# Redesigning a nanobody against RelE

The target is the bacterial addiction module toxin RelE: MRYSVVFTVAAAEDFRQLDGSLKEPVSKQLRKLETAPRLGEHLGNRAGLDLTGYYKLYVAKKSIRIVYRIIDHEILVEVVAIGRREDLTIYQEALKRLKHKNR

The starting nanobody, numbered sequentially along its chain, is: QVQLQESGGGLVQAGGSLRLSCTTSGFTFSPNQMSWFRQAPGEEREFVGAIRWGGGKTDYADSVKGRFTISRDNAKNTFYLQMNSLKTEDTAVYYCAKSRFGAYGGVEDLVDYWGQGTQVTVSS

Here is the predicted structure of the unmutated complex.
């Protein structure tokens, strides 16, 4: 079974803003999610943020973090945020994006 | 060797209907998003609608929602845009596009391949 990978509007902007040298490594990792959607680490309750059902995946020697969720009944991986590993706000930002129903 | 070819464009009167086709080769539709974009003279290219692989889920720009319908025929490697209740502001060159990854509301930066475009002209 092969999942579709879809970006929210905000995550697509994150991807667009990546340094050009990072776009292919990020794309390569995202393609793995098509057949292995649970490759990333499952996130749970983190620092008072409920990220149950979301996953993280590292790219480019763990310099880039991808946050995504799996919607099994649609056979879908939804990318919610892409950011630098050092960005400690990425999880808060991911939740903010979902509360506003940003695509 | 991905190739996209639009057809079905032409001149139609306001209120009329037209169906565009996009024939694809060199790939399967899975796991891909196929999209329609349009561009009027002097304007930026804008998203019209998209369909995702596997479920036929569709997404449309507000300006065409309820009037335009996207469908596909995987056996023919063909992707359609049915346009009803056409208005003069729908006049544009229409492009089909293929993206490895989808995006809600269509994002040009994620498009991997573009068709050549087909002209649709809606007269009053």
């Amino acid at each position: 079974m092969r999942y579709s990978v879809v970006f929210t509007v905000a995550a697509a902007e994150d991807f667009r803003q990546l340094d050009g040298s990072l776009k292919e490594p990020v794309s390569k990792q995202l393609r793995k999610l098509e057949t292995a959607p649970r490759l990333g680490e499952h996130l749970g309750n983190r620092a008072g943020l409920d990220l149950t059902g979301y996953y993280k995946l590292y790219v480019a020697k763990k310099s880039i973090r991808i946050v995504y969720r799996i919607i099994d009944h649609e056979i879908l991986v939804e990318v919610v945020a892409i950011g630098r590993r050092e960005d400690l706000t990425i999880y808060q930002e991911a939740l903010k994006r979902l509360k506003h129903k940003n695509r | 060797q991905v190739q996209l070819q639009e057809s079905g464009g032409g001149l139609v009167q306001a209120g009329g209907s037209l169906r565009l086709s996009c024939t694809t080769s060199g790939f399967t539709f899975s796991p891909n998003q196929m999209s329609w974009f349009r561009q009027a003279p002097g304007e930026e290219r804008e998203f019209v609608g998209a369909i995702r692989w596997g479920g036929g889920k569709t997404d449309y720009a507000d300006s065409v929602k309820g009037r335009f319908t996207i469908s596909r025929d995987n056996a023919k490697n063909t992707f359609y845009l049915q346009m009803n209740s056409l208005k003069t502001e729908d006049t544009a060159v229409y492009y089909c596009a293929k993206s490895r990854f989808g995006a809600y509301g269509g994002v040009e930066d994620l498009v991997d391949y573009w068709g050549q475009g087909t002209q649709v002209t809606v007269s009053s």

All structures and effects on binding described here are computed estimates, untested by experiment.

1. How would binding shift if the nanobody took on K57R? It would probably not shift. In CDR2, lysine and arginine both only graze target E74, so exchanging one positive side chain for another seems to add little. The starting design remains the running best.

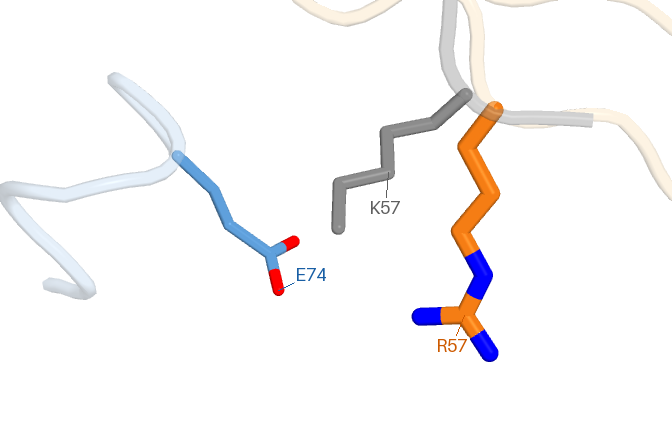
K57R is shown with target E74, the old side chain in gray, the new one in orange and the target in blue. Each close-up shows one of several predicted models, with close polar atoms joined by dashes; the text follows the consensus of the predictions, so the two can differ.

2. How does the A103M/G105W candidate compare with the running best? Its predicted affinity falls far short, and it is dropped. In CDR3, methionine brushes target V6 and F7 as alanine does, while tryptophan adds a contact with target V9. The nanobody shifts, bringing its W53 against target V6 and L76 but separating its Y104 from V6. The added bulk may unseat the loop, though neither mutation can be blamed individually.

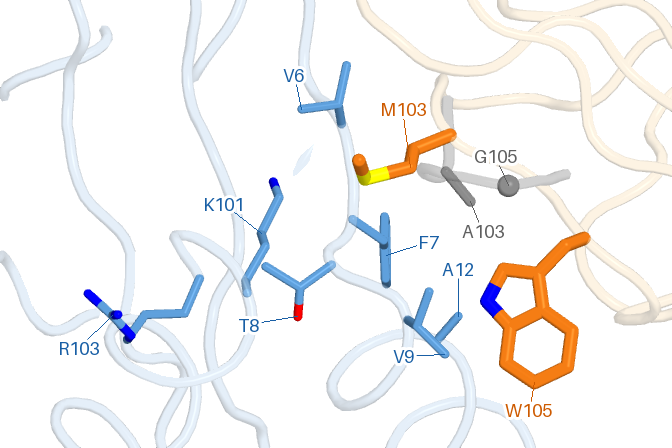
A103M/G105W is shown with target V6, F7, T8, V9, A12, K101 and R103.

3. Is A103L favorable or unfavorable for binding? It is predicted to be unfavorable, so alanine stays. Leucine loses the light contact with target V6 and F7, and binder D109 moves from target R16 to K23. A small side chain may simply fit better beside this target strand.

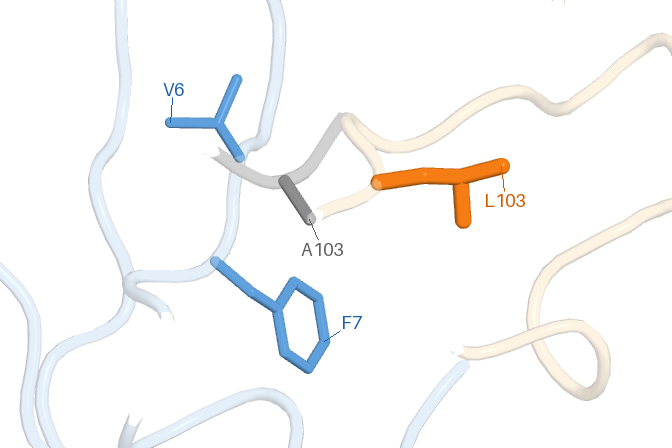
A103L is shown with target V6 and F7.

4. What would S30G/W53L do to binding? Probably very little, and the pair is not kept. Position 30 in CDR1 has no lasting contact either way. In CDR2, leucine gives up tryptophan's faint touch on target S4, while neighboring binder R52 meets target L76. Neither original side chain appears essential.

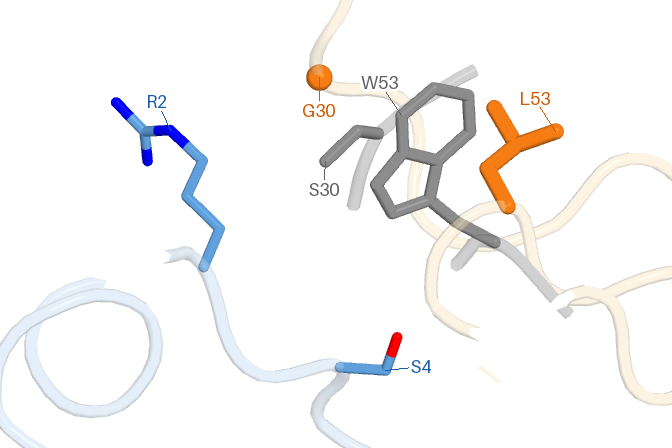
S30G/W53L is shown with target R2 and S4.

5. How does F101L/G105L measure up against the running best? It is predicted to bind far more weakly and is discarded. Binder F101 normally nestles among target V5, F7, S27, L30 and R31, between a strand and a helix, while binder G105 has no regular partner. Leucine may fill the ring's space poorly, but the candidate cannot be placed reliably, and either mutation could contribute.

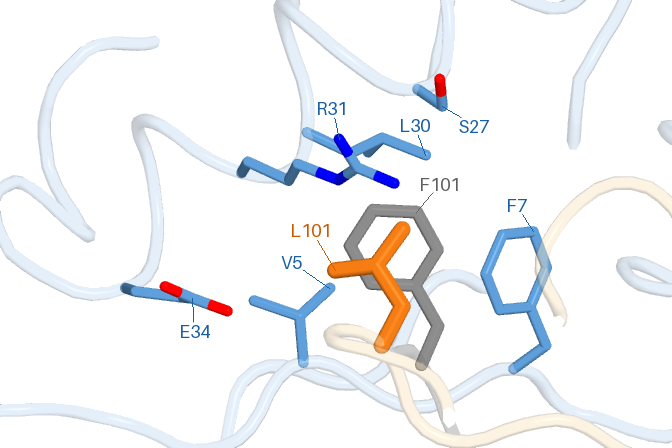
F101L is shown with target V5, F7, S27, L30, R31 and E34.

6. Does G102S help or hurt binding? It is expected to hurt, so glycine stays. Serine preserves the backbone hydrogen bonds to target V5 and F7. However, binder Y104 loses its hydrogen bond to target E78, and binder D109 stops resting against target R16. Even a small side chain here may disturb the rest of CDR3.

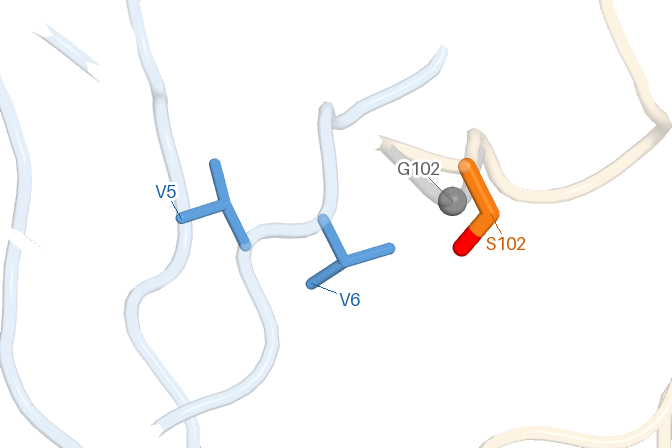
G102S is shown with target V5 and V6.

7. How would binding change with G55N? It would likely stay about the same. Asparagine gives this previously unengaged CDR2 position a hydrogen bond to the backbone of target E74. That bond may do little more than replace one to water, and the mutation is not carried forward.

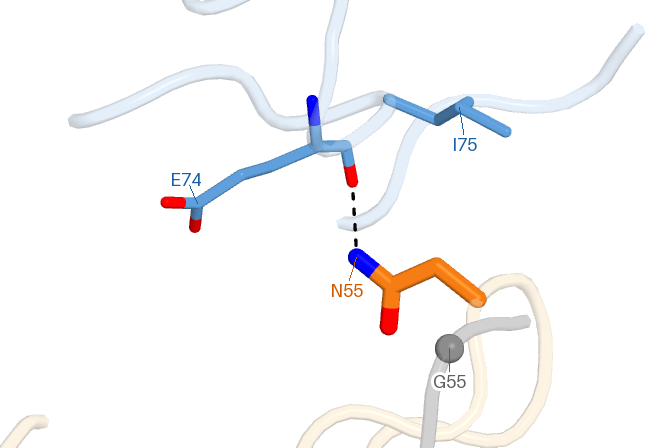
G55N is shown with target E74 and I75.

8. Where does K57H stand relative to the running best? It is a close match in predicted affinity. Histidine sits more snugly against target E74 than lysine does, but the closer contact brings no evident benefit. Lysine is retained.

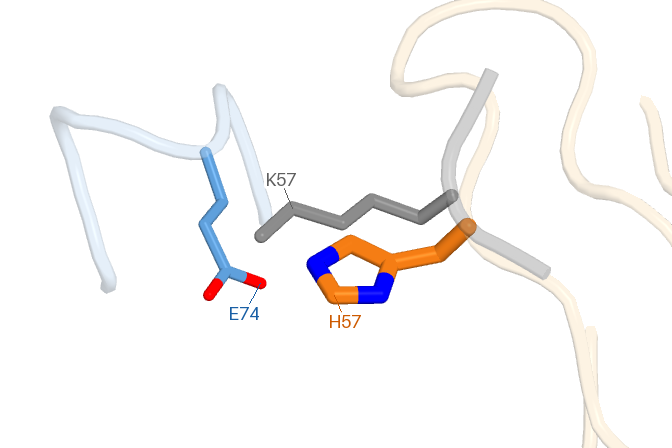
K57H is shown with target E74.

9. Is F101K/L110V favorable or unfavorable? It is strongly unfavorable for modeled binding and is rejected. In the running best, binder F101 fills a largely hydrophobic site and binder L110 covers target F7 and F15. Lysine would bring a charge into the first site, and valine would shorten the reach to the second. Both could be costly, but no trustworthy bound arrangement emerges to show it.

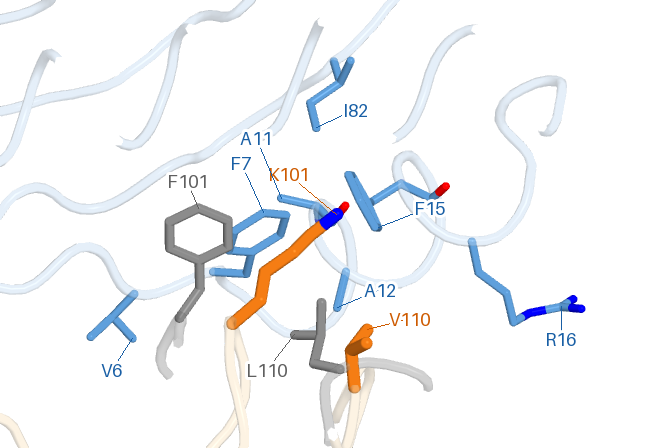
F101K/L110V is laid onto the earlier design's pose, with target V6, F7, A11, A12, F15, R16 and I82.

10. How would binding respond to Q33F? It would probably strengthen. Glutamine at this CDR1 position makes no consistent contact, whereas phenylalanine lies against target S4. Binder R52 also gains a hydrogen bond to the backbone of target E74. The ring seems to extend the interface along the strand that CDR3 already holds. This candidate becomes the running best.

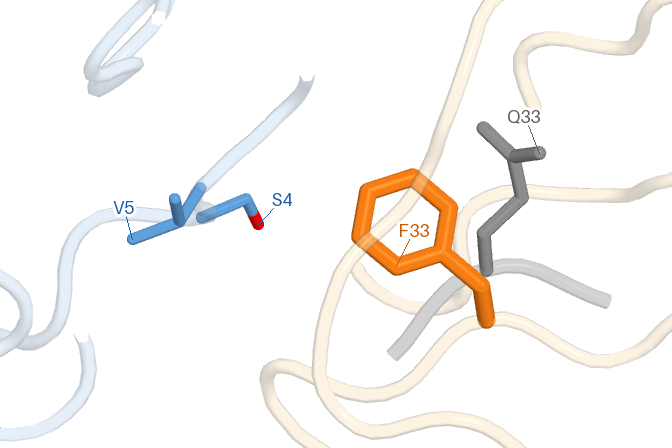
Q33F is shown with target S4 and V5.

11. How does V107F compare with this running best? It comes out ahead in predicted affinity and is kept. In CDR3, valine reaches only target A12, while phenylalanine spans A12 and R16, a helical turn apart. Covering alanine's methyl group and arginine's long side chain plausibly outweighs the loss of packing between binder R100 and target E34.

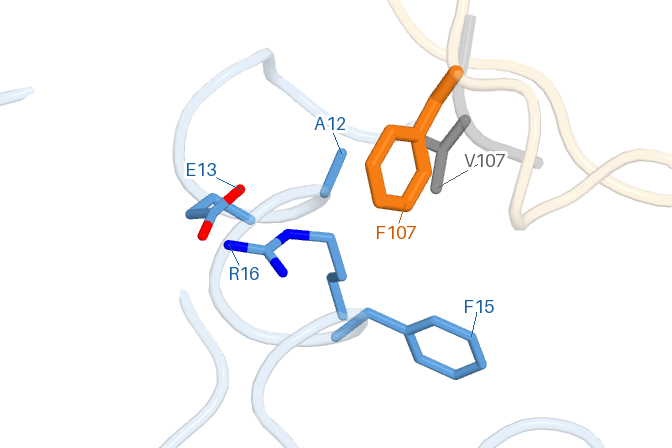
V107F is shown with target A12, E13, F15 and R16.

12. On top of Q33F/V107F, does G55N help or hurt? Neither, as it looks neutral for predicted binding. Asparagine now only skims target E74, which glycine does not engage. Target E34 regains packing with binder R100 but loses it with binder P31. The running best is unchanged.

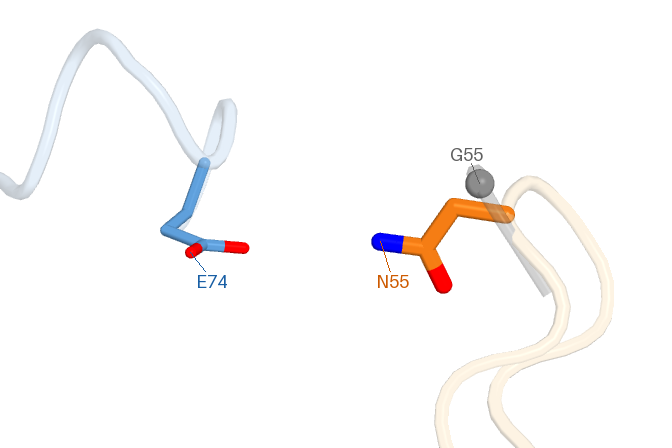
G55N is shown with target E74.

13. What would happen to binding with G54I/L110F? It would likely strengthen, and both mutations join the running best. Position 54 in CDR2 has no stable contact before or after. At binder position 110, phenylalanine keeps leucine's partners, target F7 and F15. A ring may fit that aromatic pair better, but the paired change leaves the credit unresolved.

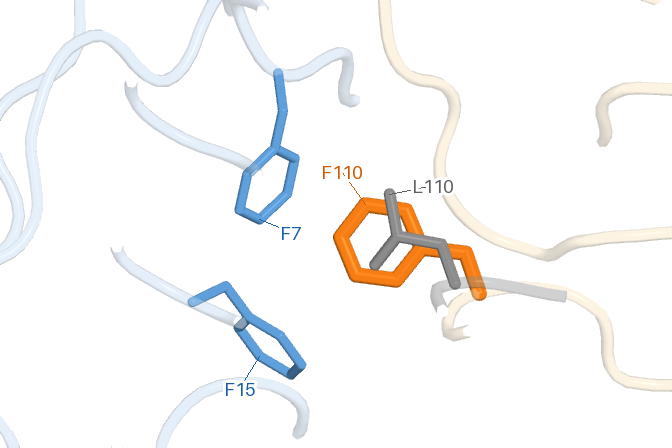
L110F is shown with target F7 and F15.

14. With G54I/L110F in place, how does a G55N candidate compare? Its predicted affinity closely matches the running best, so glycine stays. Even next to the new isoleucine, asparagine adds only a glancing contact with target E74.

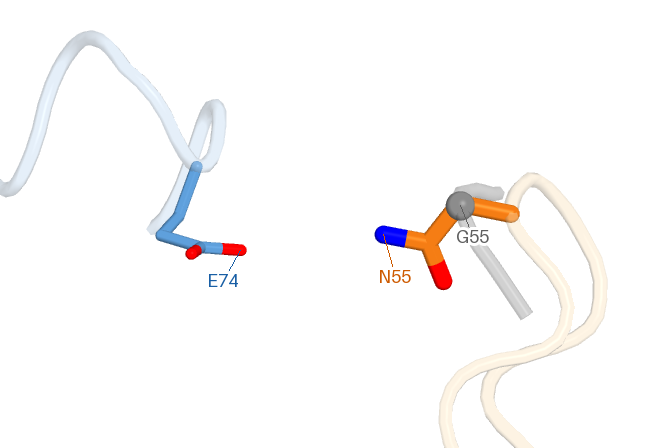
G55N is shown with target E74.

15. Is R52S/F110M favorable or unfavorable for binding? It is computed to be unfavorable, and neither mutation is kept. Serine loses arginine's hydrogen bond to the backbone of target E74 and most of its contact with target S4. Methionine still meets target F7 and F15, but with a flexible chain in place of a ring. Either change could account for the decline.

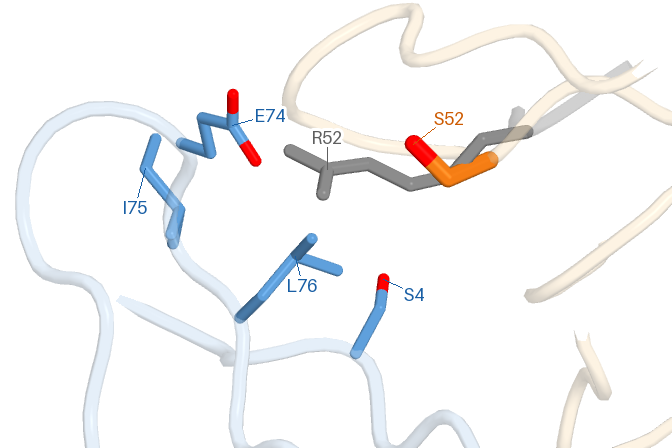
R52S is shown with target S4, E74, I75 and L76.

16. How would binding shift with P31T? It would probably hold level. Proline in CDR1 rests against target R2 and E34, and threonine engages neither, which suggests that these contacts contribute little. The running best keeps proline.

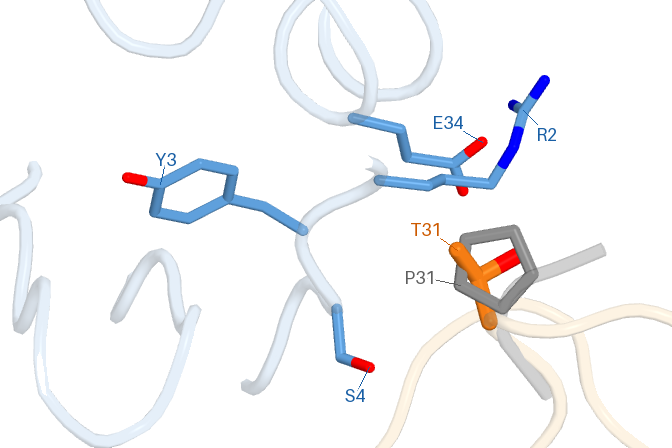
P31T is shown with target R2, Y3, S4 and E34.

17. How does I54D/F107V fare against the running best? It falls far behind in predicted affinity and is dropped. Binder F107 by now covers target A12, F15 and R16, whereas valine only brushes A12 and R16. Binder R100 also switches its salt bridge from target E34 to E24, and binder Y104 leaves target V6. Losing the ring is a plausible cause, though the new charge at binder position 54 may matter even without a lasting contact.

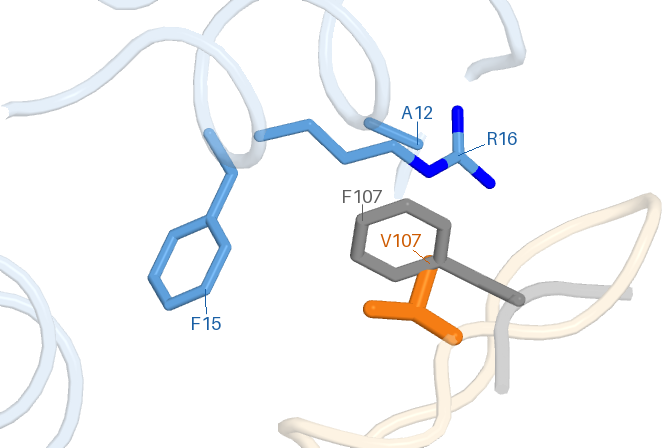
F107V is shown with target A12, F15 and R16.

The best design overall carries Q33F/G54I/V107F/L110F and is predicted to bind far better than the start, with a confidently modeled interface: QVQLQESGGGLVQAGGSLRLSCTTSGFTFSPNFMSWFRQAPGEEREFVGAIRWIGGKTDYADSVKGRFTISRDNAKNTFYLQMNSLKTEDTAVYYCAKSRFGAYGGFEDFVDYWGQGTQVTVSS

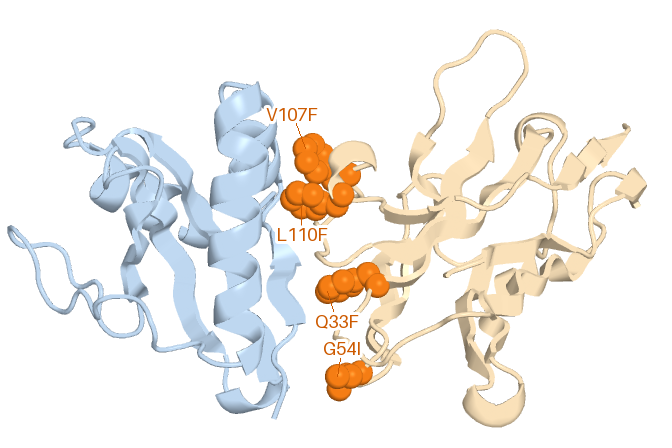
The final complex is shown with the target in pale blue, the binder in pale orange and the side chains that differ from the start as orange spheres.

Against RelE, the predictions favor a CDR3 that pairs with the target's V5 to F7 strand and sets aromatic rings around it. Binder G102 and Y104 supply the backbone hydrogen bonds, and Y104 also bonds to target E78. Binder F101 fills the space between strand and helix, beside the salt bridge from binder R100 to target E34. Phenylalanine is favored at binder position 107, over target A12, F15 and R16, and at 33, against target S4 and V5. Binder F110, against target F7 and F15, and binder R52, reaching the backbone of target E74, also look worth keeping, though they were changed only in pairs, as was F101.

The predictions argue against enlarging binder G102 or A103, and against the combinations that remove a CDR3 phenylalanine or add bulk at binder G105. They show little to gain from the substitutions tried at binder positions 30, 31, 53, 55 and 57, even where a new contact appears.